Designing a minibinder against the E. coli acetyltransferase AaaT

A lone tryptophan sits in a helix at the binding site on AaaT, an L-amino acid N-acetyltransferase from Escherichia coli. The site also includes the target's flexible N-terminus, its first strand and several charged side chains.

The target sequence is: MSEIVIRHAETRDYEAIRQIHAQPEVYCNTLQVPHPSDHMWQERLADRPGIKQLVACIDGDVVGHLTIDVQQRPRRSHVADFGICVDSRWKNRGVASALMREMIEMCDNWLRVDRIELTVFVDNAPAIKVYKKYGFEIEGTGKKYALRNGEYVDAYYMARVK

The starting 86-residue minibinder is: SRLLYYIVVQQPGDRMLRFVFEFPGDVSEEERREIEERIRELVREIRKARGNPAKLEEAERLNEEYRRQGISSDEILARLRAFLAS

Predicted structure:
């Protein structure tokens, strides 16, 4: 088992994050298009209101990325969504679980977030199992939510309410 | 904003040990690299101590206690490395 270091993402991480998101096993389960640019990730790592980004590292290498997006409208400032990805070469090492735990800690105890939302493709059973383990429940289904490899895929809307 | 580093150590039975280190957010890039190197040094001592789960649990307890006492993370890293190496 590897020890996992979690820290805030920094602009220098853009290349490692880009490479994780460029993996077919990763982008097929997200809304990213293939072959994202360096410029796009450099911009996404800049400071933005309500955005917190974490990386997971093993032996100094970035192997996972999580973005928290806290809603900025006053009537929804208790709500965040997030995105998570793990380098496919490091699956089943506890990376996703470590990132999820630190996100929930930050949301619950520092960001005053009462509701965390996500969408997940309905056939991503491993991700759904992890989300249920951390208290997320399915609240609905989006039909033909996204195009993936020429075919539409449905998604679940899930949320954790504190 | 502060710099937070977490070391997560998987234990048998789905238990995780968690070490937390907090630094001022206005450090230079050189200071940040030095912090990360000291984090990696502690990770190496934790890895060496995997055969002694009780010692790792005590190290986690010491991290929590030192943080509550307001001891700086630089000093906590040094104390935990010395404890694990002893």
């Amino acid at each position: 088992m590897s020890e996992i270091v979690i820290r805030h993402a920094e602009t220098r991480d853009y290349e490692a994050i880009r490479q994780i998101h460029a993996q077919p096993e990763v982008y097929c389960n997200t809304l990213q298009v293939p072959h994202p640019s360096d410029h796009m990730w450099q911009e996404r790592l800049a400071d933005r209101p309500g955005i917190k980004q974490l990386v997971a590292c093993i032996d100094g290498d970035v192997v996972g990325h999580l973005t928290i997006d806290v809603q900025q409208r006053p009537r929804r400032s208790h709500v965040a969504d997030f995105g998570i990805c793990v380098d496919s070469r490091w699956k089943n090492r506890g990376v996703a679980s470590a990132l999820m735990r630190e996100m929930i800690e930050m949301c619950d105890n520092w960001l005053r977030v009462d509701r965390i939302e996500l969408t997940v493709f309905v056939d991503n059973a491993p991700a759904i199992k992890v989300y249920k383990k951390y208290g997320f429940e399915i609240e609905g289904t989006g039909k033909k939510y996204a195009l993936r490899n020429g075919e539409y895929v449905d998604a679940y809307y899930m949320a954790r309410v504190k | 904003s502060r710099l937070l580093y977490y070391i997560v150590v998987q234990q048998p039975g789905d238990r995780m040990l968690r070490f937390v280190f907090e630094f001022p957010g206005d450090v230079s890039e050189e200071e940040r690299r030095e912090i990360e190197e000291r984090i990696r040094e502690l990770v190496r001592e934790i890895r060496k101590a995997r055969g002694n789960p009780a010692k790792l649990e005590e190290a986690e307890r010491l991290n929590e206690e030192y943080r509550r006492q307001g001891i700086s993370s630089d000093e906590i890293l040094a104390r935990l490395r010395a404890f694990l190496a002893s």

All structures and effects here are computed, and none has been confirmed by experiment. Initially, the binder's first strand pairs with the target's through backbone hydrogen bonds, Tyr6 to target Ile6 and Val8 to target Ile4, while its first helix supplies packing and salt bridges. Every substitution is in the binder, and each variant is compared with the baseline, the best design so far.

Arg50Met changes a first-helix arginine that hydrogen bonds to the backbone of target Met1 and forms a salt bridge with target Glu3. It is predicted to be damaging. Methionine only grazes Glu3, and the likely problem is that it has neither the charge nor the hydrogen bond donors of arginine.

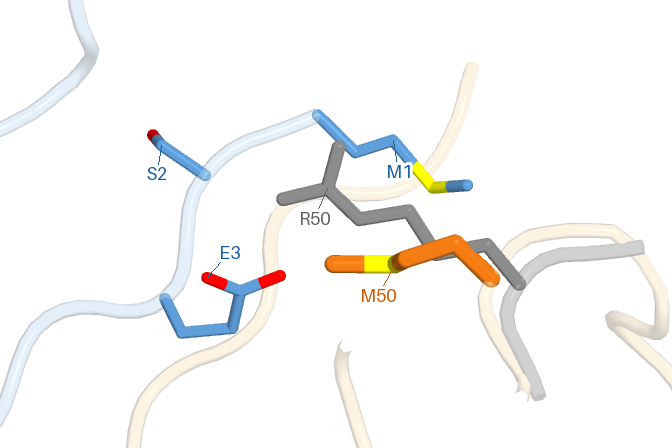
Arg50Met beside target Met1, Ser2 and Glu3, with the old side chain gray, the new one orange and target residues blue. Here and below, any dashes link polar atoms that lie close in one sampled model; the text counts only contacts that most of the models share.

Gln11Phe alters a loop residue just past the first strand that has no lasting target contact. The predicted effect is positive, and this becomes the baseline. Phe11 packs against target Met1, as binder Val9 and Arg50 now do, and binder Gln10 trades that contact for a backbone hydrogen bond with target Ser2. The ring probably helps settle the target's N-terminus.

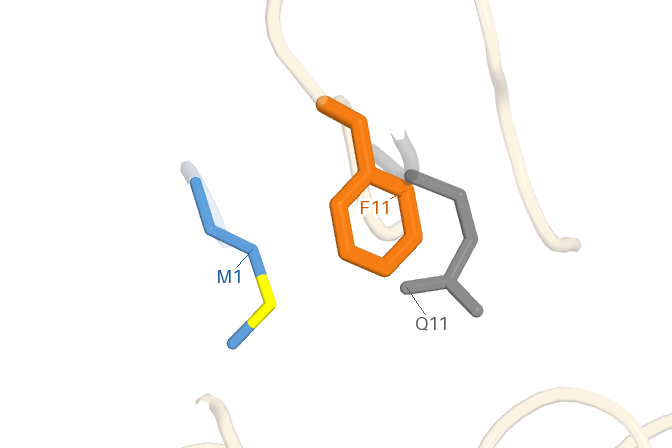
Gln11Phe with target Met1.

Asp14Glu/Leu56Arg changes a loop aspartate paired with target Lys133 and a second-helix leucine resting on target Met1. This is expected to be a much weaker binder. No reliable bound arrangement emerges. A charge beside the methionine could be unfavorable, but the two substitutions cannot be separated.

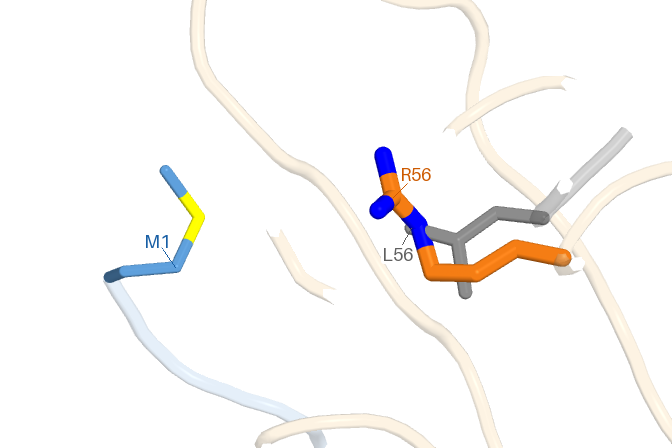
Leu56Arg with target Met1.

Tyr6Phe removes the hydroxyl from a strand residue that bonds to the backbone of target Ile6 and packs against Ile6 and Glu102. It is predicted to be neutral. Phenylalanine keeps these contacts, so the hydroxyl seems dispensable here.

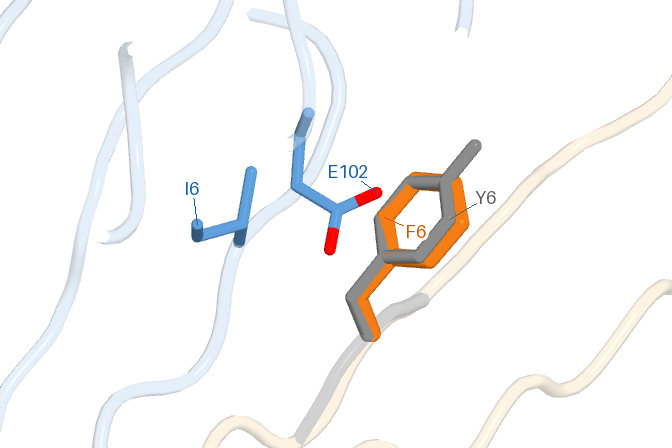
Tyr6Phe with target Ile6 and Glu102.

Glu36Phe/Ile39Val changes two first-helix residues, one forming a salt bridge with target Arg12 and the other touching target Val5. The pair is predicted to be tolerated, with no real gain. Phe36 lies against target Val5, Arg7 and Cys57, and Val39 still reaches Val5. New packing may offset the lost salt bridge.

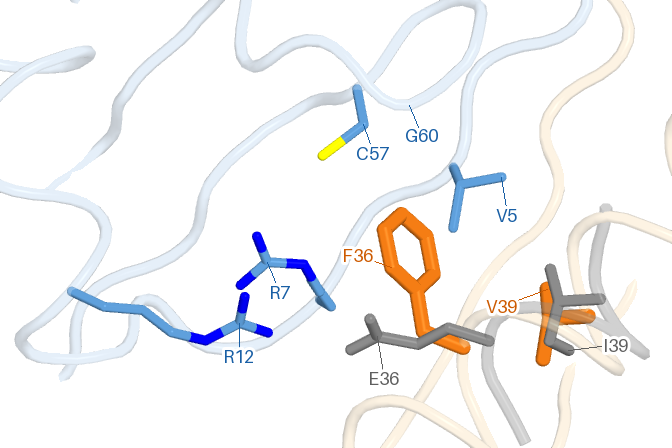
Glu36Phe/Ile39Val with target Val5, Arg7, Arg12, Cys57 and Gly60.

In Ile7Leu/Val9Thr, the original strand isoleucine brushes target Ile4 and Val5, and the valine packs against target Met1. The predicted effect is negative. Leu7 remains peripheral, while Thr9 hydrogen bonds to target Glu3. Binder Phe11 loses Met1 and binder Gln10 loses its bond to target Ser2, which suggests that the new polar contact does not repay the disturbed N-terminus.

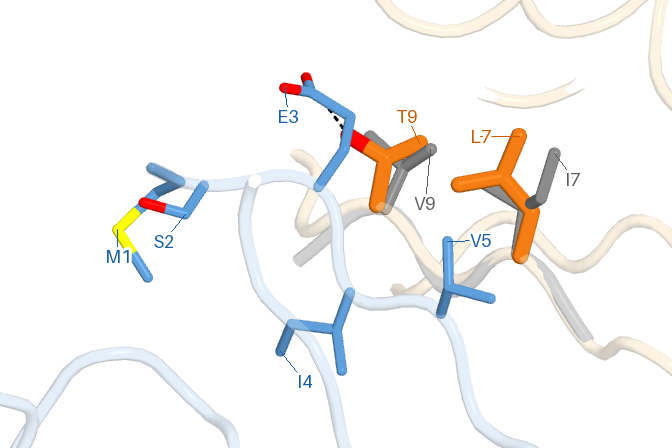
Ile7Leu/Val9Thr with target Met1, Ser2, Glu3, Ile4 and Val5.

Leu4Gln replaces a residue early in the strand that only skims target Ile6, Arg7 and His8. It is predicted to be neutral. Glutamine gains a hydrogen bond to His8, perhaps worth little more than the bonds to water it replaces.

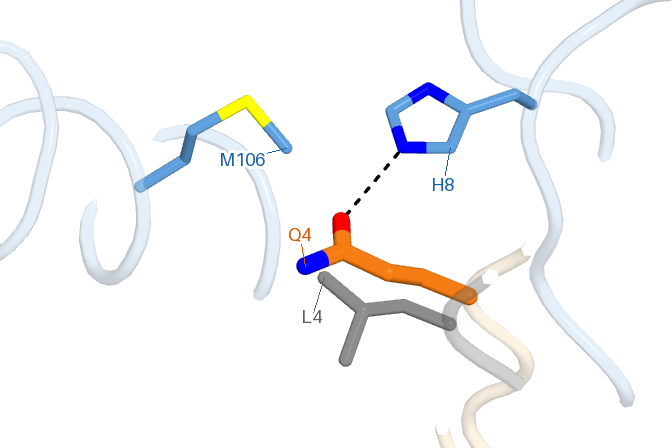
Leu4Gln with target His8 and Met106.

Ile39Pro changes the first-helix residue that sits on target Val5. It is predicted to be strongly deleterious. Proline makes no lasting target contact and, lacking a backbone NH, probably distorts the helix as well.

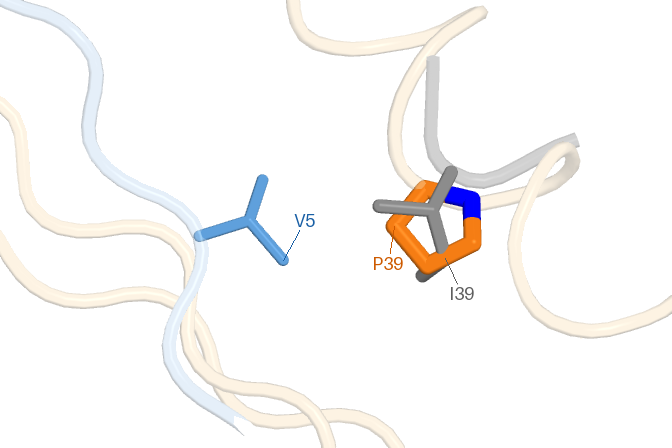
Ile39Pro with target Val5.

Leu4Pro/Tyr6Lys replaces both the lightly engaged leucine and the tyrosine that pairs with target Ile6 and packs against target Glu102. A weaker binder is expected. The binder moves, with Pro4 against target Trp110 and Lys6 in a salt bridge with Glu102. The backbone bonds from binder positions 6 and 8 disappear, and that lost strand pairing likely outweighs the gains.

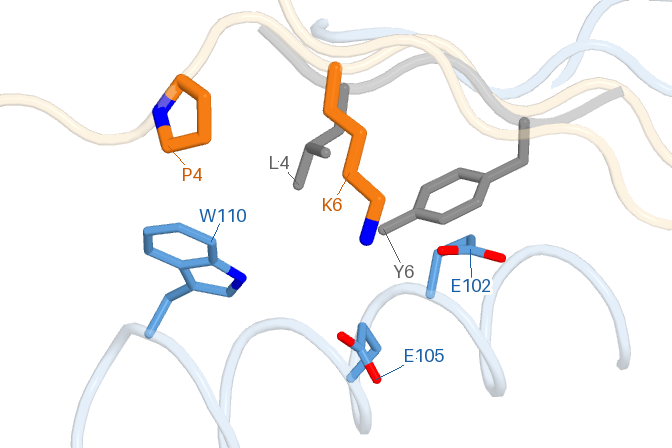
Leu4Pro/Tyr6Lys with target Glu102, Glu105 and Trp110, the old binder overlaid on the new pose.

Asp14Glu/Arg18His changes the loop partner of target Lys133 and a second-strand arginine that lies near target Arg101 and forms a salt bridge with target Glu102. The predicted effect is strongly negative. The model finds no convincing placement for the binder. Histidine is shorter and mostly uncharged, so it may lose the bridge, but Asp14Glu occurs in both variants that dock unreliably and is also a suspect.

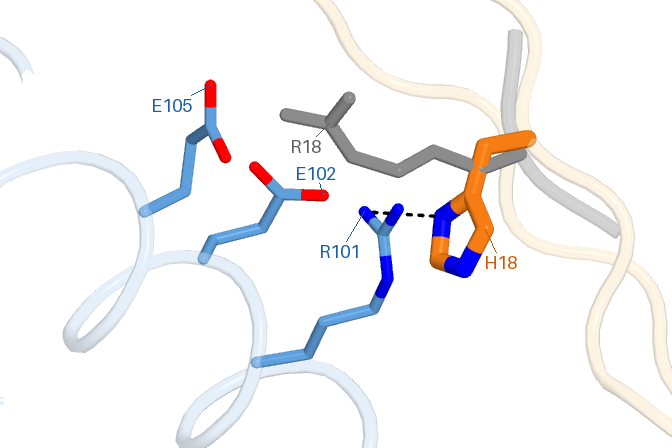
Arg18His with target Arg101, Glu102 and Glu105.

Val8Met lengthens a strand residue that bonds to the backbone of target Ile4 and touches target Ala98. It is predicted to be tolerated, leaving the baseline unchanged. Methionine keeps both contacts and also reaches target Ile6 and Arg101. There seems to be room here, but little reward for filling it.

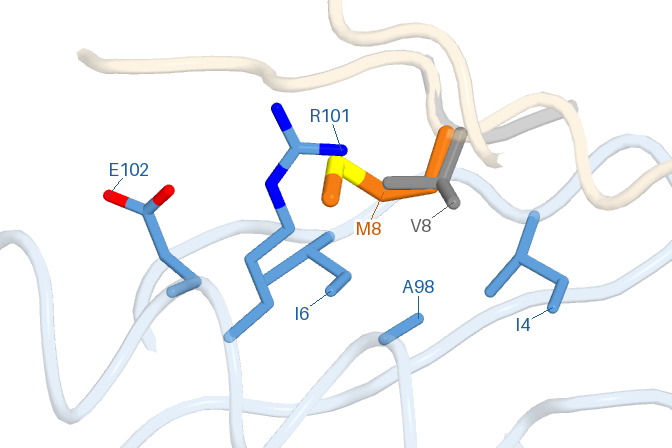
Val8Met with target Ile4, Ile6, Ala98, Arg101 and Glu102.

Ile7Val/Phe11Asn changes the isoleucine grazing target Ile4 and Val5 and the phenylalanine on target Met1. The combination is predicted to be deleterious. Val7 stays marginal, Asn11 finds no steady partner, and binder Val9 and Leu56 also lose Met1. Removing the ring is the likelier cause, given its earlier benefit.

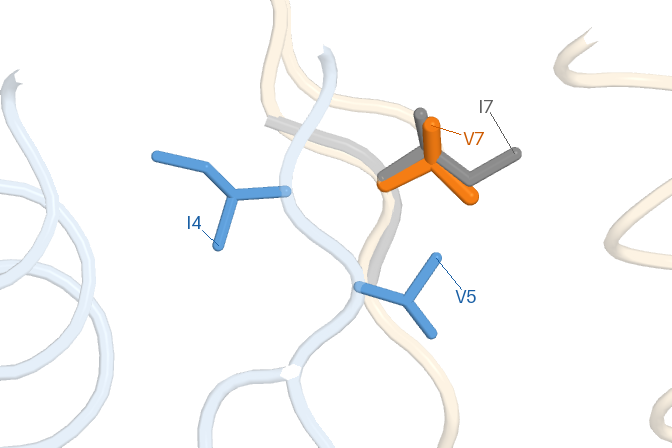
Ile7Val with target Ile4 and Val5.

Leu4Gln/Tyr5Arg changes the leucine skimming target residues 6 to 8 and its neighbor, which packs against target Arg7. This is predicted to be advantageous and becomes the baseline. Gln4 hydrogen bonds to target Glu10 and the backbone of target His8, while Arg5 makes only glancing contacts. The strand slips by one residue: binder Ile7 takes over the backbone bond to target Ile6, and binder Tyr6 moves onto target Val5 and Arg7. Since Leu4Gln alone is neutral, Arg5 or the combination probably favors this new register.

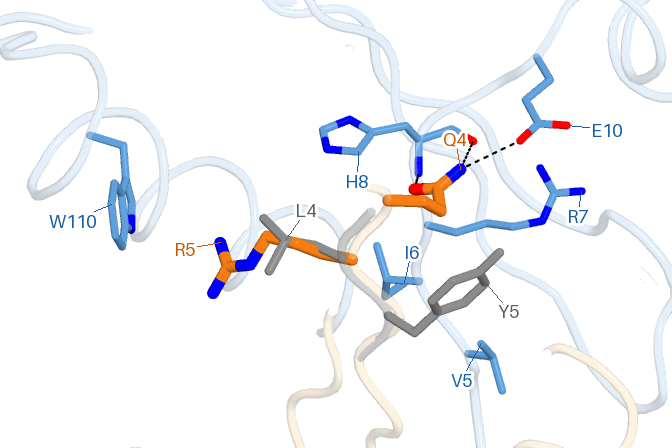
Leu4Gln/Tyr5Arg with target Val5, Ile6, Arg7, His8, Glu10 and Trp110.

Phe11Leu replaces the loop ring, which in this baseline rests on target Gly94. It is predicted to be severely damaging. Leucine touches target Met1, but the binder shifts, its Tyr6 pairs with target Ile6 again, and its Gln4 loses target His8 and Glu10. Hydrophobicity alone appears insufficient, and a flat ring over glycine may help hold the register.

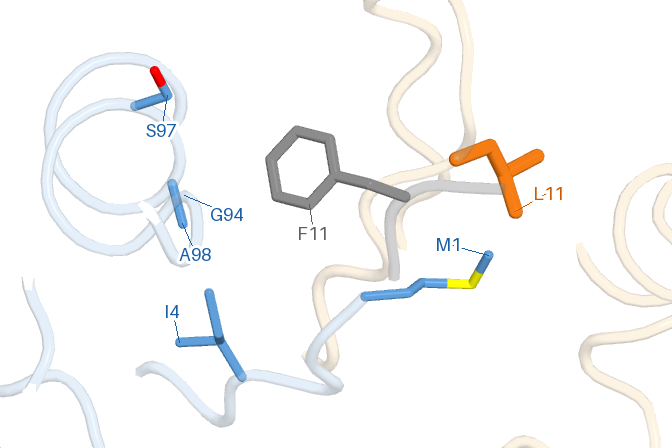
Phe11Leu with target Met1, Ile4, Gly94, Ser97 and Ala98.

Leu3Ala/Arg18Lys changes a strand leucine that barely reaches target His8 and the arginine that packs against target Arg101 and pairs with target Glu102. Binding is expected to be far weaker. Ala3 has no steady contact, and Lys18 keeps the salt bridge but not the packing. The binder shifts, and its Gln4 again loses its partners. Arginine's flat guanidinium group may matter beyond its charge, though Leu3Ala could share the blame.

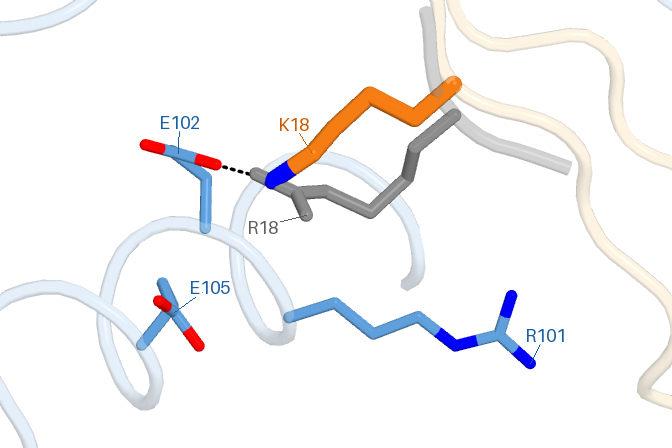
Arg18Lys with target Arg101, Glu102 and Glu105.

Ile39Val, now by itself, trims the helix residue on target Val5. The predicted effect is negligible. Valine preserves the contact, so the extra methyl group seems unnecessary.

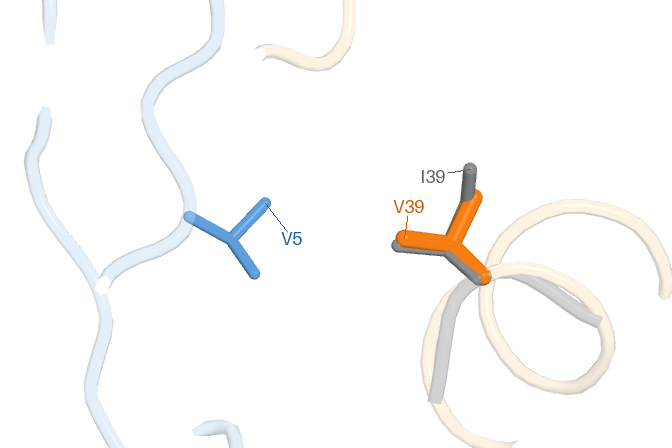
Ile39Val with target Val5.

Ile7Thr/Gln10Ser changes two strand residues. The isoleucine bonds to the backbone of target Ile6 and packs against Ile6 and Glu102, and the glutamine touches target Glu3. The pair is predicted to be beneficial and becomes the baseline. Thr7 keeps the backbone bond and adds a hydrogen bond to Glu102, while Ser10 gains one to Glu3. Short hydroxyl side chains plausibly suit these carboxylates, although neither substitution is tested alone.

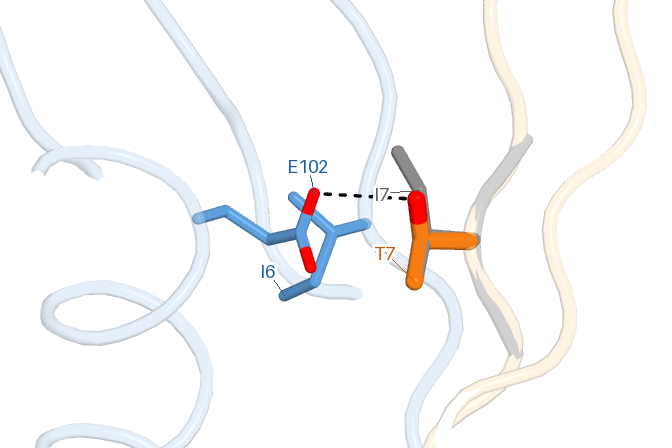
Ile7Thr with target Ile6 and Glu102.

The best design overall carries Leu4Gln/Tyr5Arg/Ile7Thr/Gln10Ser/Gln11Phe. It has a confidently modelled interface and is expected to be a much stronger binder than the start.

Its sequence is: SRLQRYTVVSFPGDRMLRFVFEFPGDVSEEERREIEERIRELVREIRKARGNPAKLEEAERLNEEYRRQGISSDEILARLRAFLAS

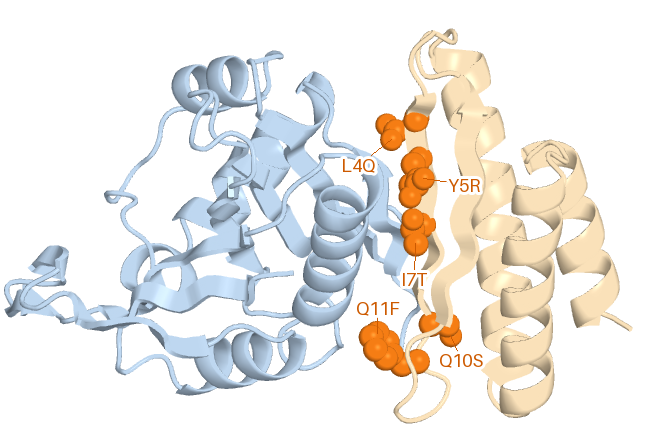
The final complex, with the target pale blue, the binder pale orange and side chains that differ from the start as orange spheres.

For this target, the predictions favor a paired strand, with binder positions 7 and 9 bonded to the backbone of target Ile6 and Ile4. Along it, they favor Gln4 together with Arg5 near target His8 and Glu10, and small hydroxyl residues at 7 and 10 facing target Glu102 and Glu3. An aromatic ring at binder position 11 covers target Met1 and Gly94. Arginine is preferred at binder position 50, for target Met1 and Glu3, and probably at 18, for target Arg101 and Glu102. Either isoleucine or valine serves at binder position 39, against target Val5.

The predictions argue against proline in the first helix, methionine at binder position 50, a nonaromatic residue at 11, and trading strand pairing for new side-chain contacts. Asp14Glu also deserves caution, although it only appears alongside other substitutions.